Q: The target is a GyrI-like domain-containing protein from Gemmatimonas sp.: MTDPRFEPCSAMLLAGIRCHHDLQAAPQQVPAQWEAFHATPLRQTQAVTYGVTCSFDAATQRLEYMCAVEVSSFDEVPEGTGRLRVPDMLCAVFPHVGPPHDIPATWGRAMHWLASNGRWEDAHMPNFERYDERMQCEIWLPVRESRVQG

The starting minibinder is: MDEDEEDDEKLFELTELIAKFMADDELFEELVERYIKVIKRKGKDNAFSRLLIPFKIYRPRPQ

Backbone model:
């Protein structure tokens, strides 16, 4: 298996809509969250948008998901705006080629690589989809180098 | 093979199956339920538990 592109991701301040969902409702609620976010003035300030998986609790099957743009300071965002500080991290980056409904296959390739590559492991930091100005999607997985003796 | 290693192998197999059968509603939900049972036994939030989210959000659905 060929390694993906690796990118350092400098720390970011993300602002937007940050919500909790039940996993079974997420297929309807997350698209609605994006629709609400696209209607905000904040969305209009940046060409690039981020879909961030902030957390998932398997026992309760609840997730926290954020639709966001990068901001230079939290001082400039309205009260009540969702906020997330993303630290410096190294990411394995998987560009999505094809229609949006095939994004799950790109996630499948990313998961397969993560499980099988032998050198890199989960960094336990927020993973995200990055959408550029043309709405092209990249999957950004935070990783760190494994320590393996042998 | 101890139980943690067996569960890691099971998670890998289930990940492959979920990605492969994402368009089959009944099988997808069955595989996701089996996946959740394994990640509950392992405990903490990890890359594999988080990866269920994009499968649920983006998988193809009928009109």
């Amino acid at each position: 298996m060929t390694d993906p592109r690796f990118e350092p991701c400098s720390a970011m301040l993300l602002a937007g809509i940050r919500c909790h969902h039940d996993l079974q409702a997420a297929p309807q609620q997350v698209p609605a969250q994006w629709e609400a976010f696209h209607a905000t003035p904040l969305r209009q300030t940046q060409a690039v948008t981020y879909g961030v998986t902030c957390s998932f609790d398997a026992a309760t099957q609840r997730l926290e998901y954020m639709c966001a743009v990068e901001v230079s300071s939290f001082d400039e965002v309205p009260e009540g705006t969702g906020r997330l500080r993303v630290p410096d991290m190294l990411c394995a980056v998987f560009p999505h080629v094809g229609p949006p409904h095939d994004i799950p296959a790109t996630w499948g390739r990313a998961m397969h690589w993560l499980a099988s590559n032998g050198r890199w492991e989960d960094a336990h930091m927020p993973n995200f989809e990055r959408y550029d100005e043309r709405m092209q999607c990249e999957i950004w997985l935070p990783v760190r180098e494994s320590r393996v003796q042998g | 093979m101890d139980e943690d290693e067996e569960d890691d192998e099971k998670l890998f197999e289930l990940t492959e199956l979920i990605a492969k059968f994402m368009a089959d509603d009944e099988l997808f939900e069955e595989l996701v339920e089996r996946y959740i049972k394994v990640i509950k036994r392992k405990g903490k939030d990890n890359a594999f538990s988080r990866l269920l989210i994009p499968f649920k959000i983006y998988r193809p659905r009928p009109q």

A: Everything said here about structures and binding comes from computational prediction, not measurement.

Q: The binder's loop residue Asp45 only grazes the target's Ser55, Phe56 and His124. Is Asp45Ala predicted to be harmful or helpful?

A: Harmful, apparently. The mutant has no reliable docked position. Such light contacts explain little, though the loop may need a polar side chain to hold its shape.

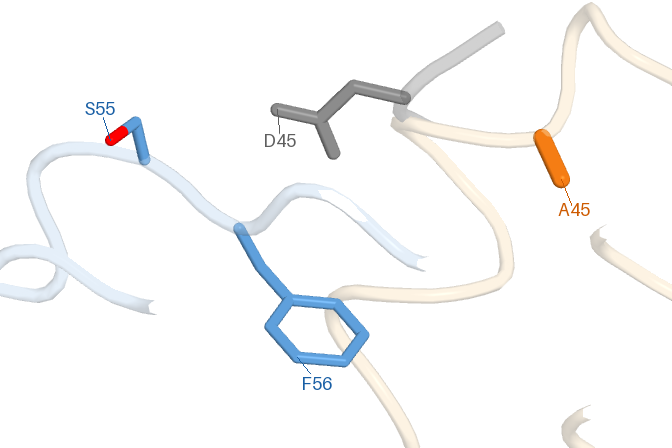
Asp45Ala overlaid on the template near target Ser55 and Phe56, with the old side chain gray, the new one orange and target residues blue. In every panel, a dashed line is a polar contact in that particular model; the text counts only contacts that most of the models share.

Q: Binder Arg50 and Lys56, in helix 3, touch target Thr53 and Leu23 respectively. Its loop residue Tyr58 lies against target Ile103 and Pro104 and hydrogen-bonds to Glu129 and Tyr131. What do Arg50Thr, Lys56Leu and Tyr58Phe together do to predicted affinity?

A: They lower it, leaving the binding mode uncertain. Phenylalanine lacks tyrosine's hydrogen-bonding hydroxyl and two positive charges disappear, but no single mutation can be blamed.

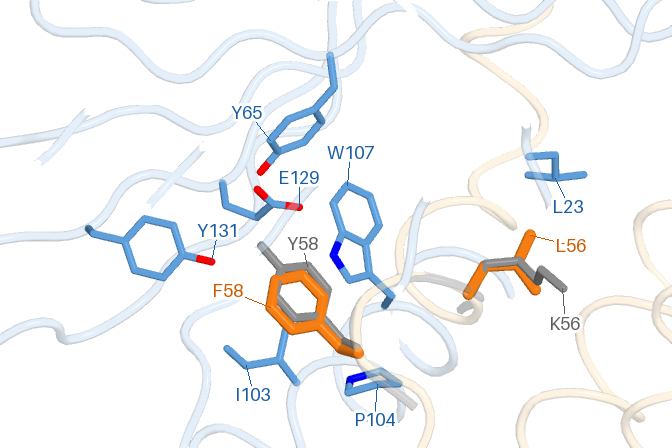
Tyr58Phe and Lys56Leu with target Leu23, Glu129 and Tyr131.

Q: Binder Phe12, in helix 1, meets target His112, and Ile53, in helix 3, meets target Phe56 and Leu63. Categorise Phe12Trp with Arg50His and Ile53Met: affinity-enhancing, affinity-reducing or affinity-neutral.

A: Affinity-reducing, in the prediction. No trustworthy complex emerges. A bigger ring, a lost charge and a more flexible chain could each disturb the fit.

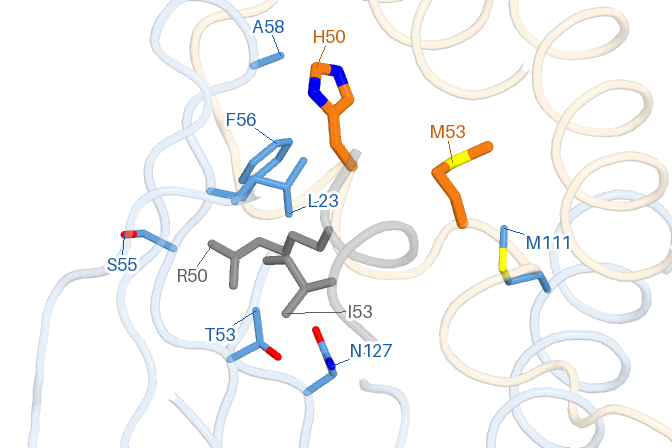
Arg50His and Ile53Met overlaid on the template near target Thr53 and Phe56.

Q: Binder Lys40, in helix 2, rests against target Ala58 and Ala59. Is Lys40Met, combined with Arg50Tyr and Tyr58Val, harmful or helpful?

A: Harmful, the predictions suggest, and the binder's placement is again unresolved. Valine's side chain cannot hydrogen-bond to target Glu129, though the other mutations may matter as much.

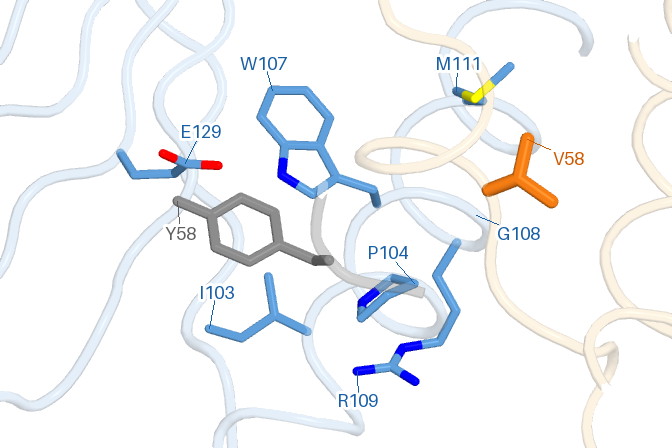
Tyr58Val overlaid on the template near target Ile103, Pro104 and Glu129.

Q: What does Tyr58His alone do to affinity, given the tyrosine's hydrogen bonds to target Glu129 and Tyr131?

A: It raises predicted affinity greatly, and this mutant becomes the template. Histidine loses the bond to Tyr131 but keeps the one to Glu129 and still touches target Ile103 and Pro104. Binder Pro60 now reaches target His101. A smaller polar ring may let the loop sit more snugly.

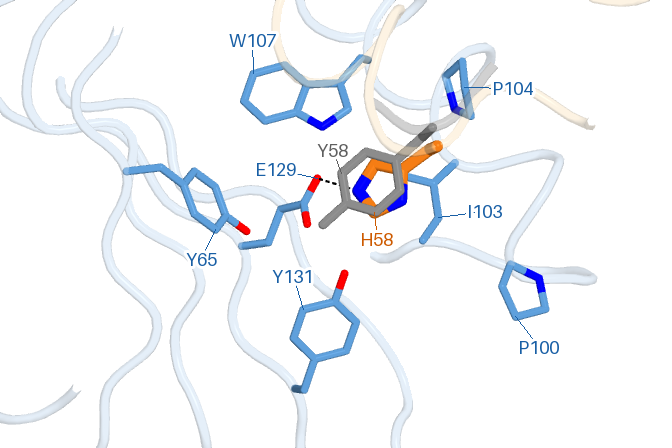
Tyr58His with target Ile103, Pro104, Glu129 and Tyr131.

Q: Binder Glu16, in helix 1, hydrogen-bonds to target His112. Its Glu29, in helix 2, has no lasting contact, and Ser49, in helix 3, brushes target Phe56. How would you categorise Glu16Lys, Glu29Leu and Ser49Ala together?

A: Strongly affinity-reducing, as modelled, with no dependable docking. Reversing the charge beside target His112 is one possible cause, but it is not isolated.

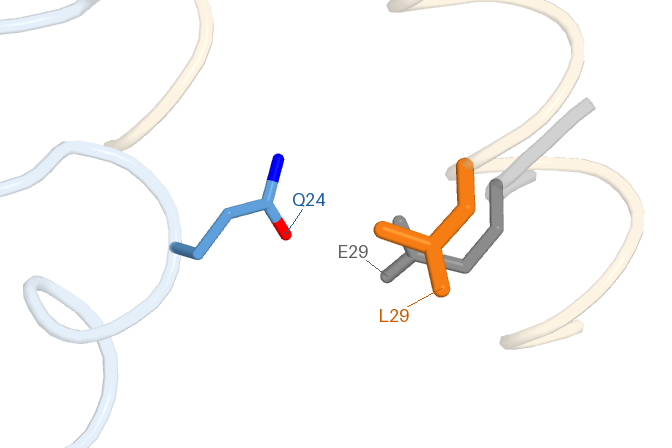
Glu29Leu overlaid on the template near target Gln24.

Q: Binder Thr15, in helix 1, skims target Gly108 and Met111, while Leu51, in helix 3, nestles against target Trp107 and Met111. Are Thr15Ser and Leu51Met, with Glu29Phe, harmful or helpful?

A: Very harmful, apparently; the predicted complex is unreliable. Methionine may fit that greasy patch less well than leucine, or a hydrophobic residue at binder position 29 may be unwelcome. These causes cannot be separated.

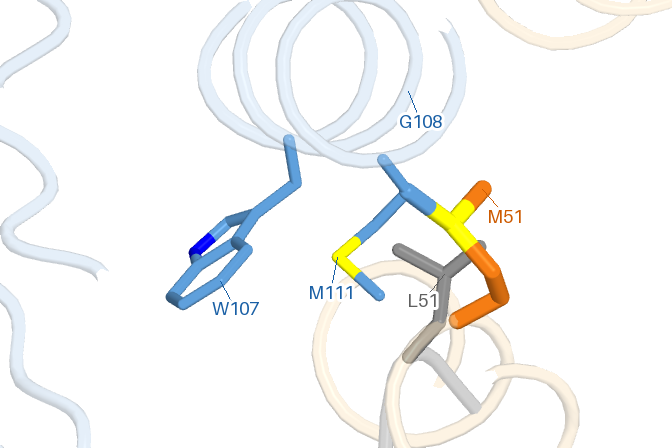
Leu51Met with target Trp107, Gly108 and Met111.

Q: Binder Ile53 now contacts target Thr53, Phe56 and Leu63. What does Ile53Val do to affinity?

A: Nothing meaningful; predicted affinity holds steady, and the template stays. Valine keeps target Thr53 and Leu63 but loses Phe56, which binder Ile39 picks up, perhaps compensating for the missing carbon.

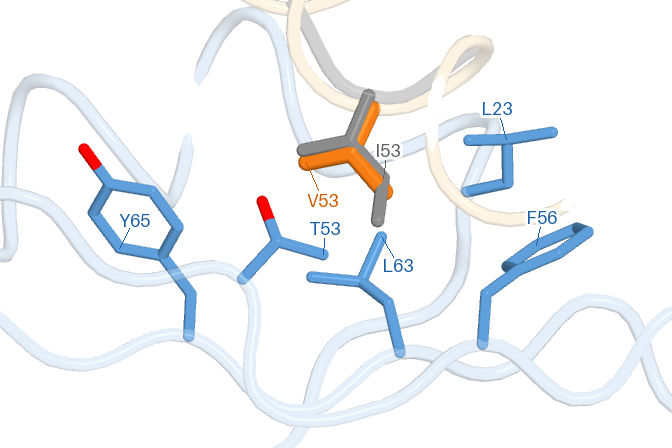
Ile53Val with target Thr53, Phe56 and Leu63.

Q: Binder Phe55, in helix 3, leans on target Pro104. Which category fits Phe55Leu?

A: Affinity-reducing, by prediction. Leucine still touches Pro104, and binder Arg50 even gains a hydrogen bond to target Asn127. Aromatic faces stack well on proline rings, which may be the advantage leucine lacks.

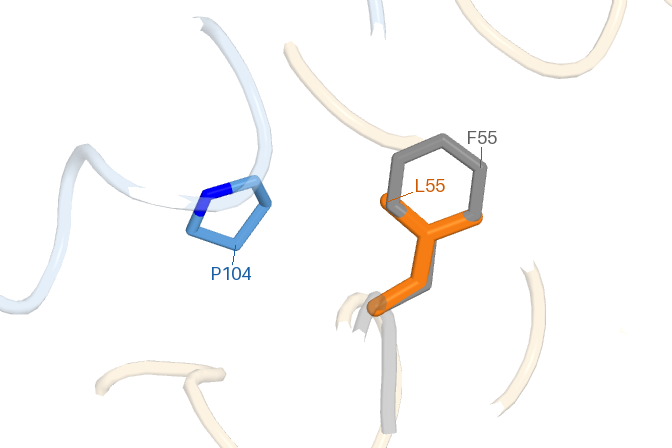
Phe55Leu with target Pro104.

Q: Binder Ala47, in helix 3, touches target Met111 and Asp122, hydrogen-bonding to the latter through its backbone. Is Ala47Val harmful or helpful?

A: Neither, apparently, so the template is unchanged. In the model, valine gives up Asp122 and touches target Met111 and Leu114. Added hydrophobic contact plausibly offsets the lost bond.

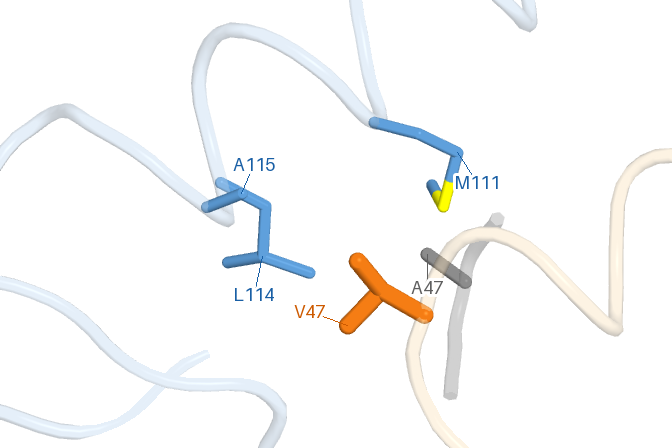
Ala47Val with target Met111, Leu114 and Ala115, the template overlaid on the mutant.

Q: Binder Phe12 sits against target His112. What does Phe12Tyr do to affinity?

A: It probably lowers predicted affinity, though this is uncertain. Tyrosine keeps His112 and adds target Gly108, while binder Arg61 meets target Pro31. Those gains don't explain a decline, but the hydroxyl finds no evident partner.

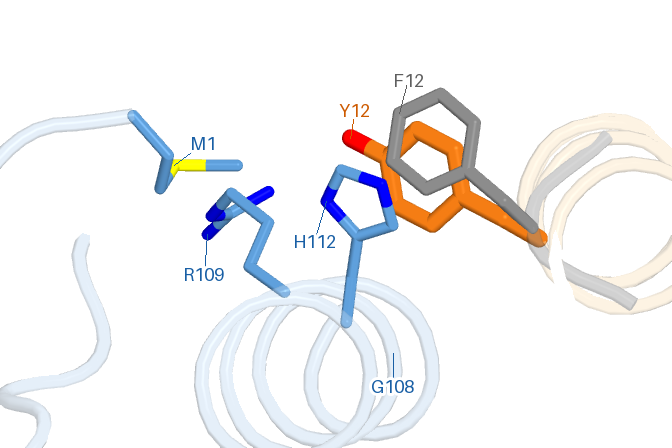
Phe12Tyr with target Gly108 and His112, the template overlaid on the mutant.

Q: Binder Arg50 touches target Thr53 and hydrogen-bonds to the backbone of Thr53 and Cys54. Categorise Arg50His on its own.

A: Strongly affinity-reducing, as computed. Histidine bonds to target Asp122 instead, the binder shifts, and its Pro60 leaves target His101. Histidine probably lacks the reach and multiple hydrogen-bond donors that let arginine anchor here.

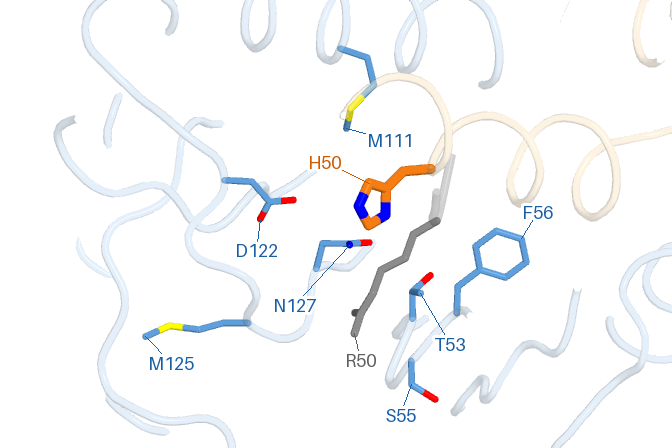
Arg50His with target Thr53, Asp122 and Asn127.

Q: The binder's loop residue Arg59 has only slight contact with target Pro104. Is Arg59Leu harmful or helpful?

A: Very harmful, the modelling suggests. Leucine makes no persistent contact with the target. So small a loss hardly explains the drop; the charge or the loop's shape may matter.

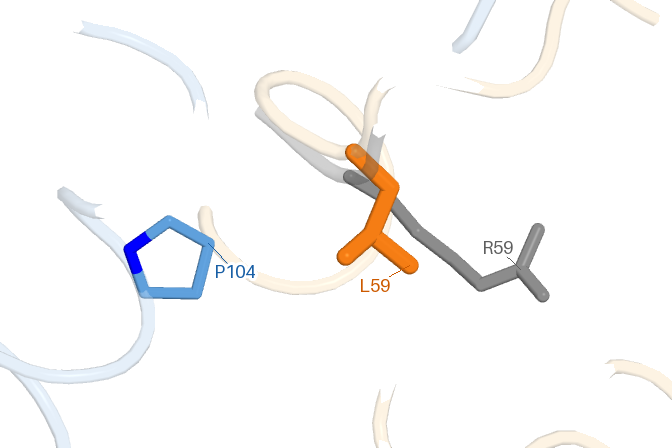
Arg59Leu with target Pro104.

Q: Binder Asn46, in the loop before helix 3, grazes target Asp122 and His124. What does Asn46Leu do to affinity?

A: It lowers predicted affinity sharply. Leucine does not engage the target, and binder Phe48 loses target Met111. Asparagine often caps the start of a helix, so replacing it may unsettle helix 3.

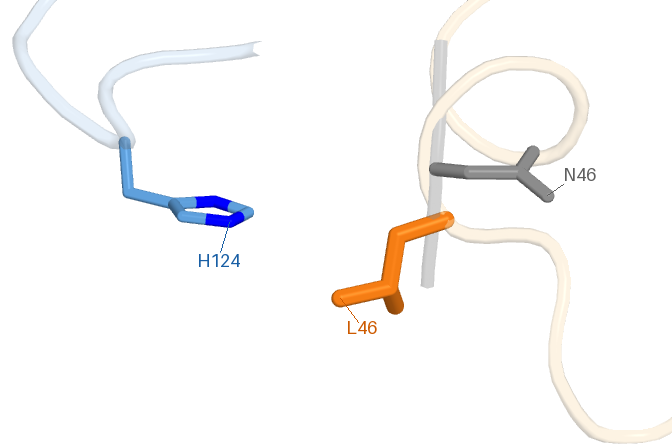
Asn46Leu with target His124, the template overlaid on the mutant.

Q: In this template, binder Asp45 lies against target Phe56 and hydrogen-bonds to its backbone. Where does Asp45Leu fall?

A: It is predicted to be strongly affinity-reducing, with no credible bound arrangement. Like alanine, leucine has no side-chain hydrogen bonding, suggesting that this position needs polarity more than bulk.

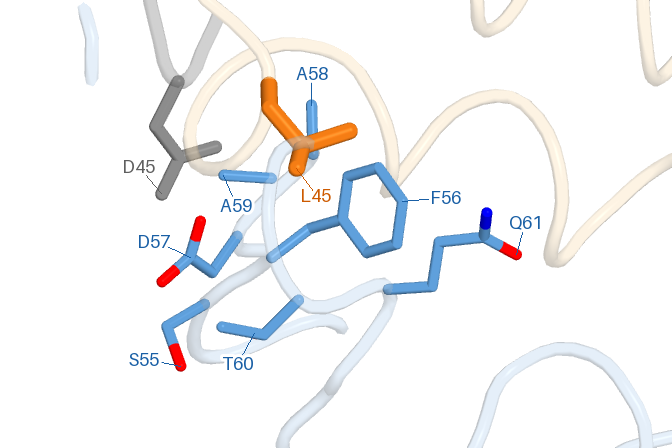
Asp45Leu overlaid on the template near target Ser55 and Phe56.

Q: Binder Ala19, in helix 1, only just reaches target Ala105. Is Ala19Met harmful or helpful?

A: Helpful, apparently, and this predicted gain makes it the template. Methionine covers target Pro104 and Ala105. Binder Ile39 gains target Phe56, while binder Leu52 loses target Leu23. The longer nonpolar chain likely fills space that alanine leaves empty.

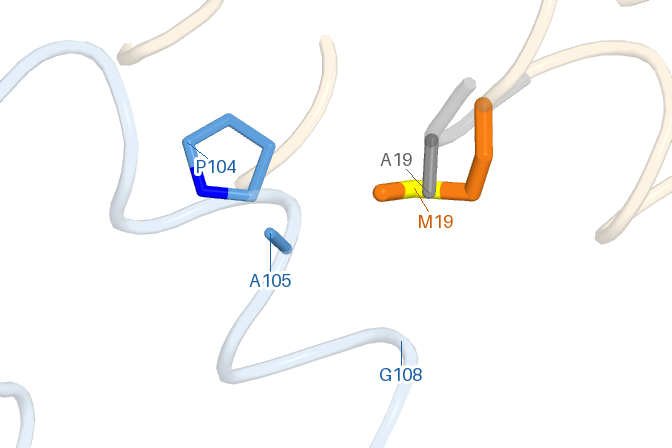
Ala19Met with target Pro104, Ala105 and Gly108.

Q: Binder Arg50 still bonds to the backbone of target Thr53 and Cys54. What does Arg50Gln do to affinity?

A: It lowers it, in the prediction. Glutamine touches target Met111 and hydrogen-bonds to Asp122 and Asn127. Binder helices 1 and 3 gain contacts, but helix 2 loses target Phe56, Ala58 and Gln61. The shorter, neutral chain seems to hold the binder differently and less well.

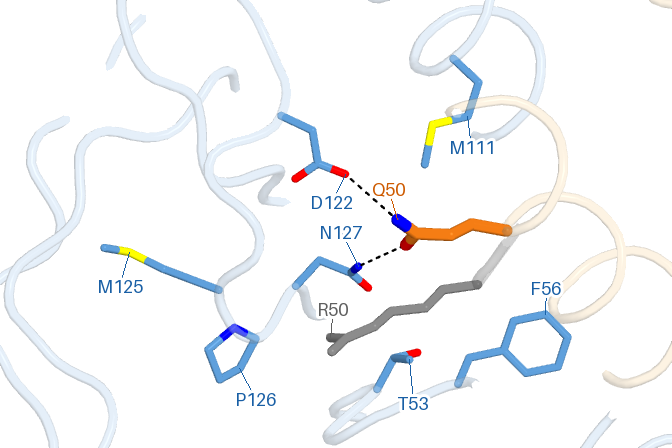
Arg50Gln with target Met111, Asp122 and Asn127.

Q: The binder's loop residue Met22 touches target Pro104, its Asp45 bonds to the backbone of target Phe56, and its Pro54, in helix 3, meets target Trp107. Categorise Met22Arg, Asp45Asn and Pro54Ala together.

A: Affinity-enhancing, as predicted, and this becomes the template. Arg22 forms a salt bridge with target Asp102 and a hydrogen bond to the His101 backbone. Asn45 stays polar and moves to target His124, bonding through its own backbone. Ala54 touches target Pro104 and Trp107, and may make the helix more regular. Binder Phe12, Ser49 and Arg50 gain contacts, while its Ile39 and Ala47 lose some. The three mutations' contributions cannot be told apart.

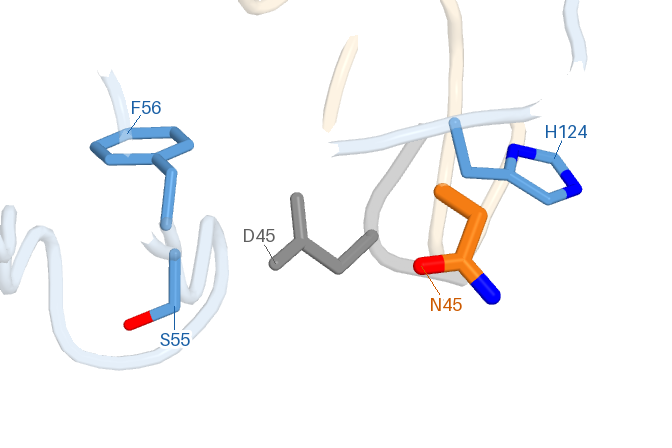
Asp45Asn with target Ser55, Phe56 and His124.

Q: Binder Arg50 now lies against target Trp107 and Leu141, forms a salt bridge with Asp122, and hydrogen-bonds to Asn127 and the His124 backbone. Is Arg50Gln harmful or helpful here?

A: Harmful, apparently, so the template stays. In the model, glutamine bonds to target Thr53 and touches Trp107 and Asn127, but cannot form the salt bridge. Binder Asn45 and Phe48 also lose contacts. Arginine's length and charge again seem to matter.

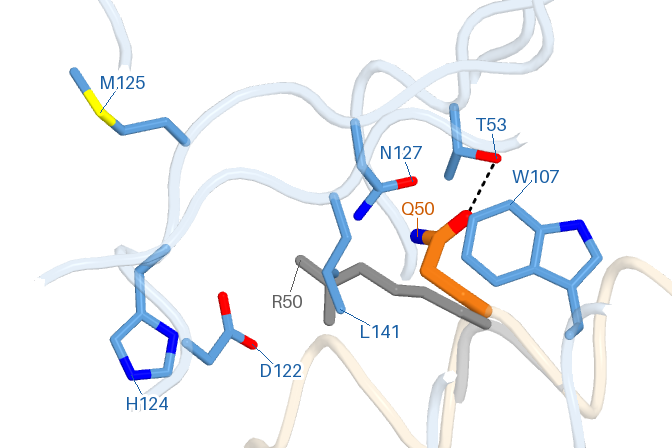
Arg50Gln with target Thr53, Trp107, Asp122 and Asn127.

Q: Which design comes out best overall?

A: The one carrying Ala19Met, Met22Arg, Asp45Asn, Pro54Ala and Tyr58His. It is predicted to bind far better than the starting design, with a confidently modelled interface: MDEDEEDDEKLFELTELIMKFRADDELFEELVERYIKVIKRKGKNNAFSRLLIAFKIHRPRPQ

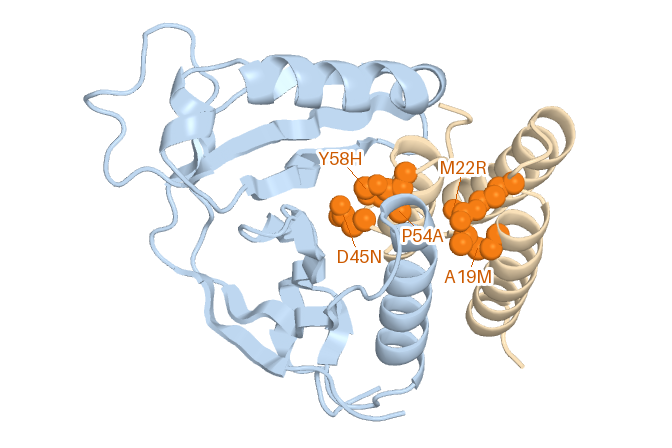
The final complex, with the target pale blue, the binder pale orange and side chains that differ from the start as orange spheres.

Q: What does this target want from a binder?

A: The predictions favor a hydrophobic helix 3 with polar anchors. Binder Phe48, Leu51, Ala54 and Phe55 cover the target's Pro104, Trp107 and Met111 patch, with an aromatic ring preferred at position 55. Binder Leu52, Ile53 and Ile57 meet target Leu23, Val30, Phe56 and Leu63. From helix 1, Met19 adds nonpolar reach to target Pro104 and Ala105, and Phe12 covers His112.

The favored anchors are arginine at binder position 50, near target Asp122 and Asn127, and histidine at 58, bonded to target Glu129. Arginine at 22 complements target Asp102, though its benefit is not isolated.

Valine is tolerated at binder positions 47 and 53. The predictions argue against shortening Arg50 or putting nonpolar side chains at the binder's loop positions 45, 46 and 59, even where the original residue makes little contact.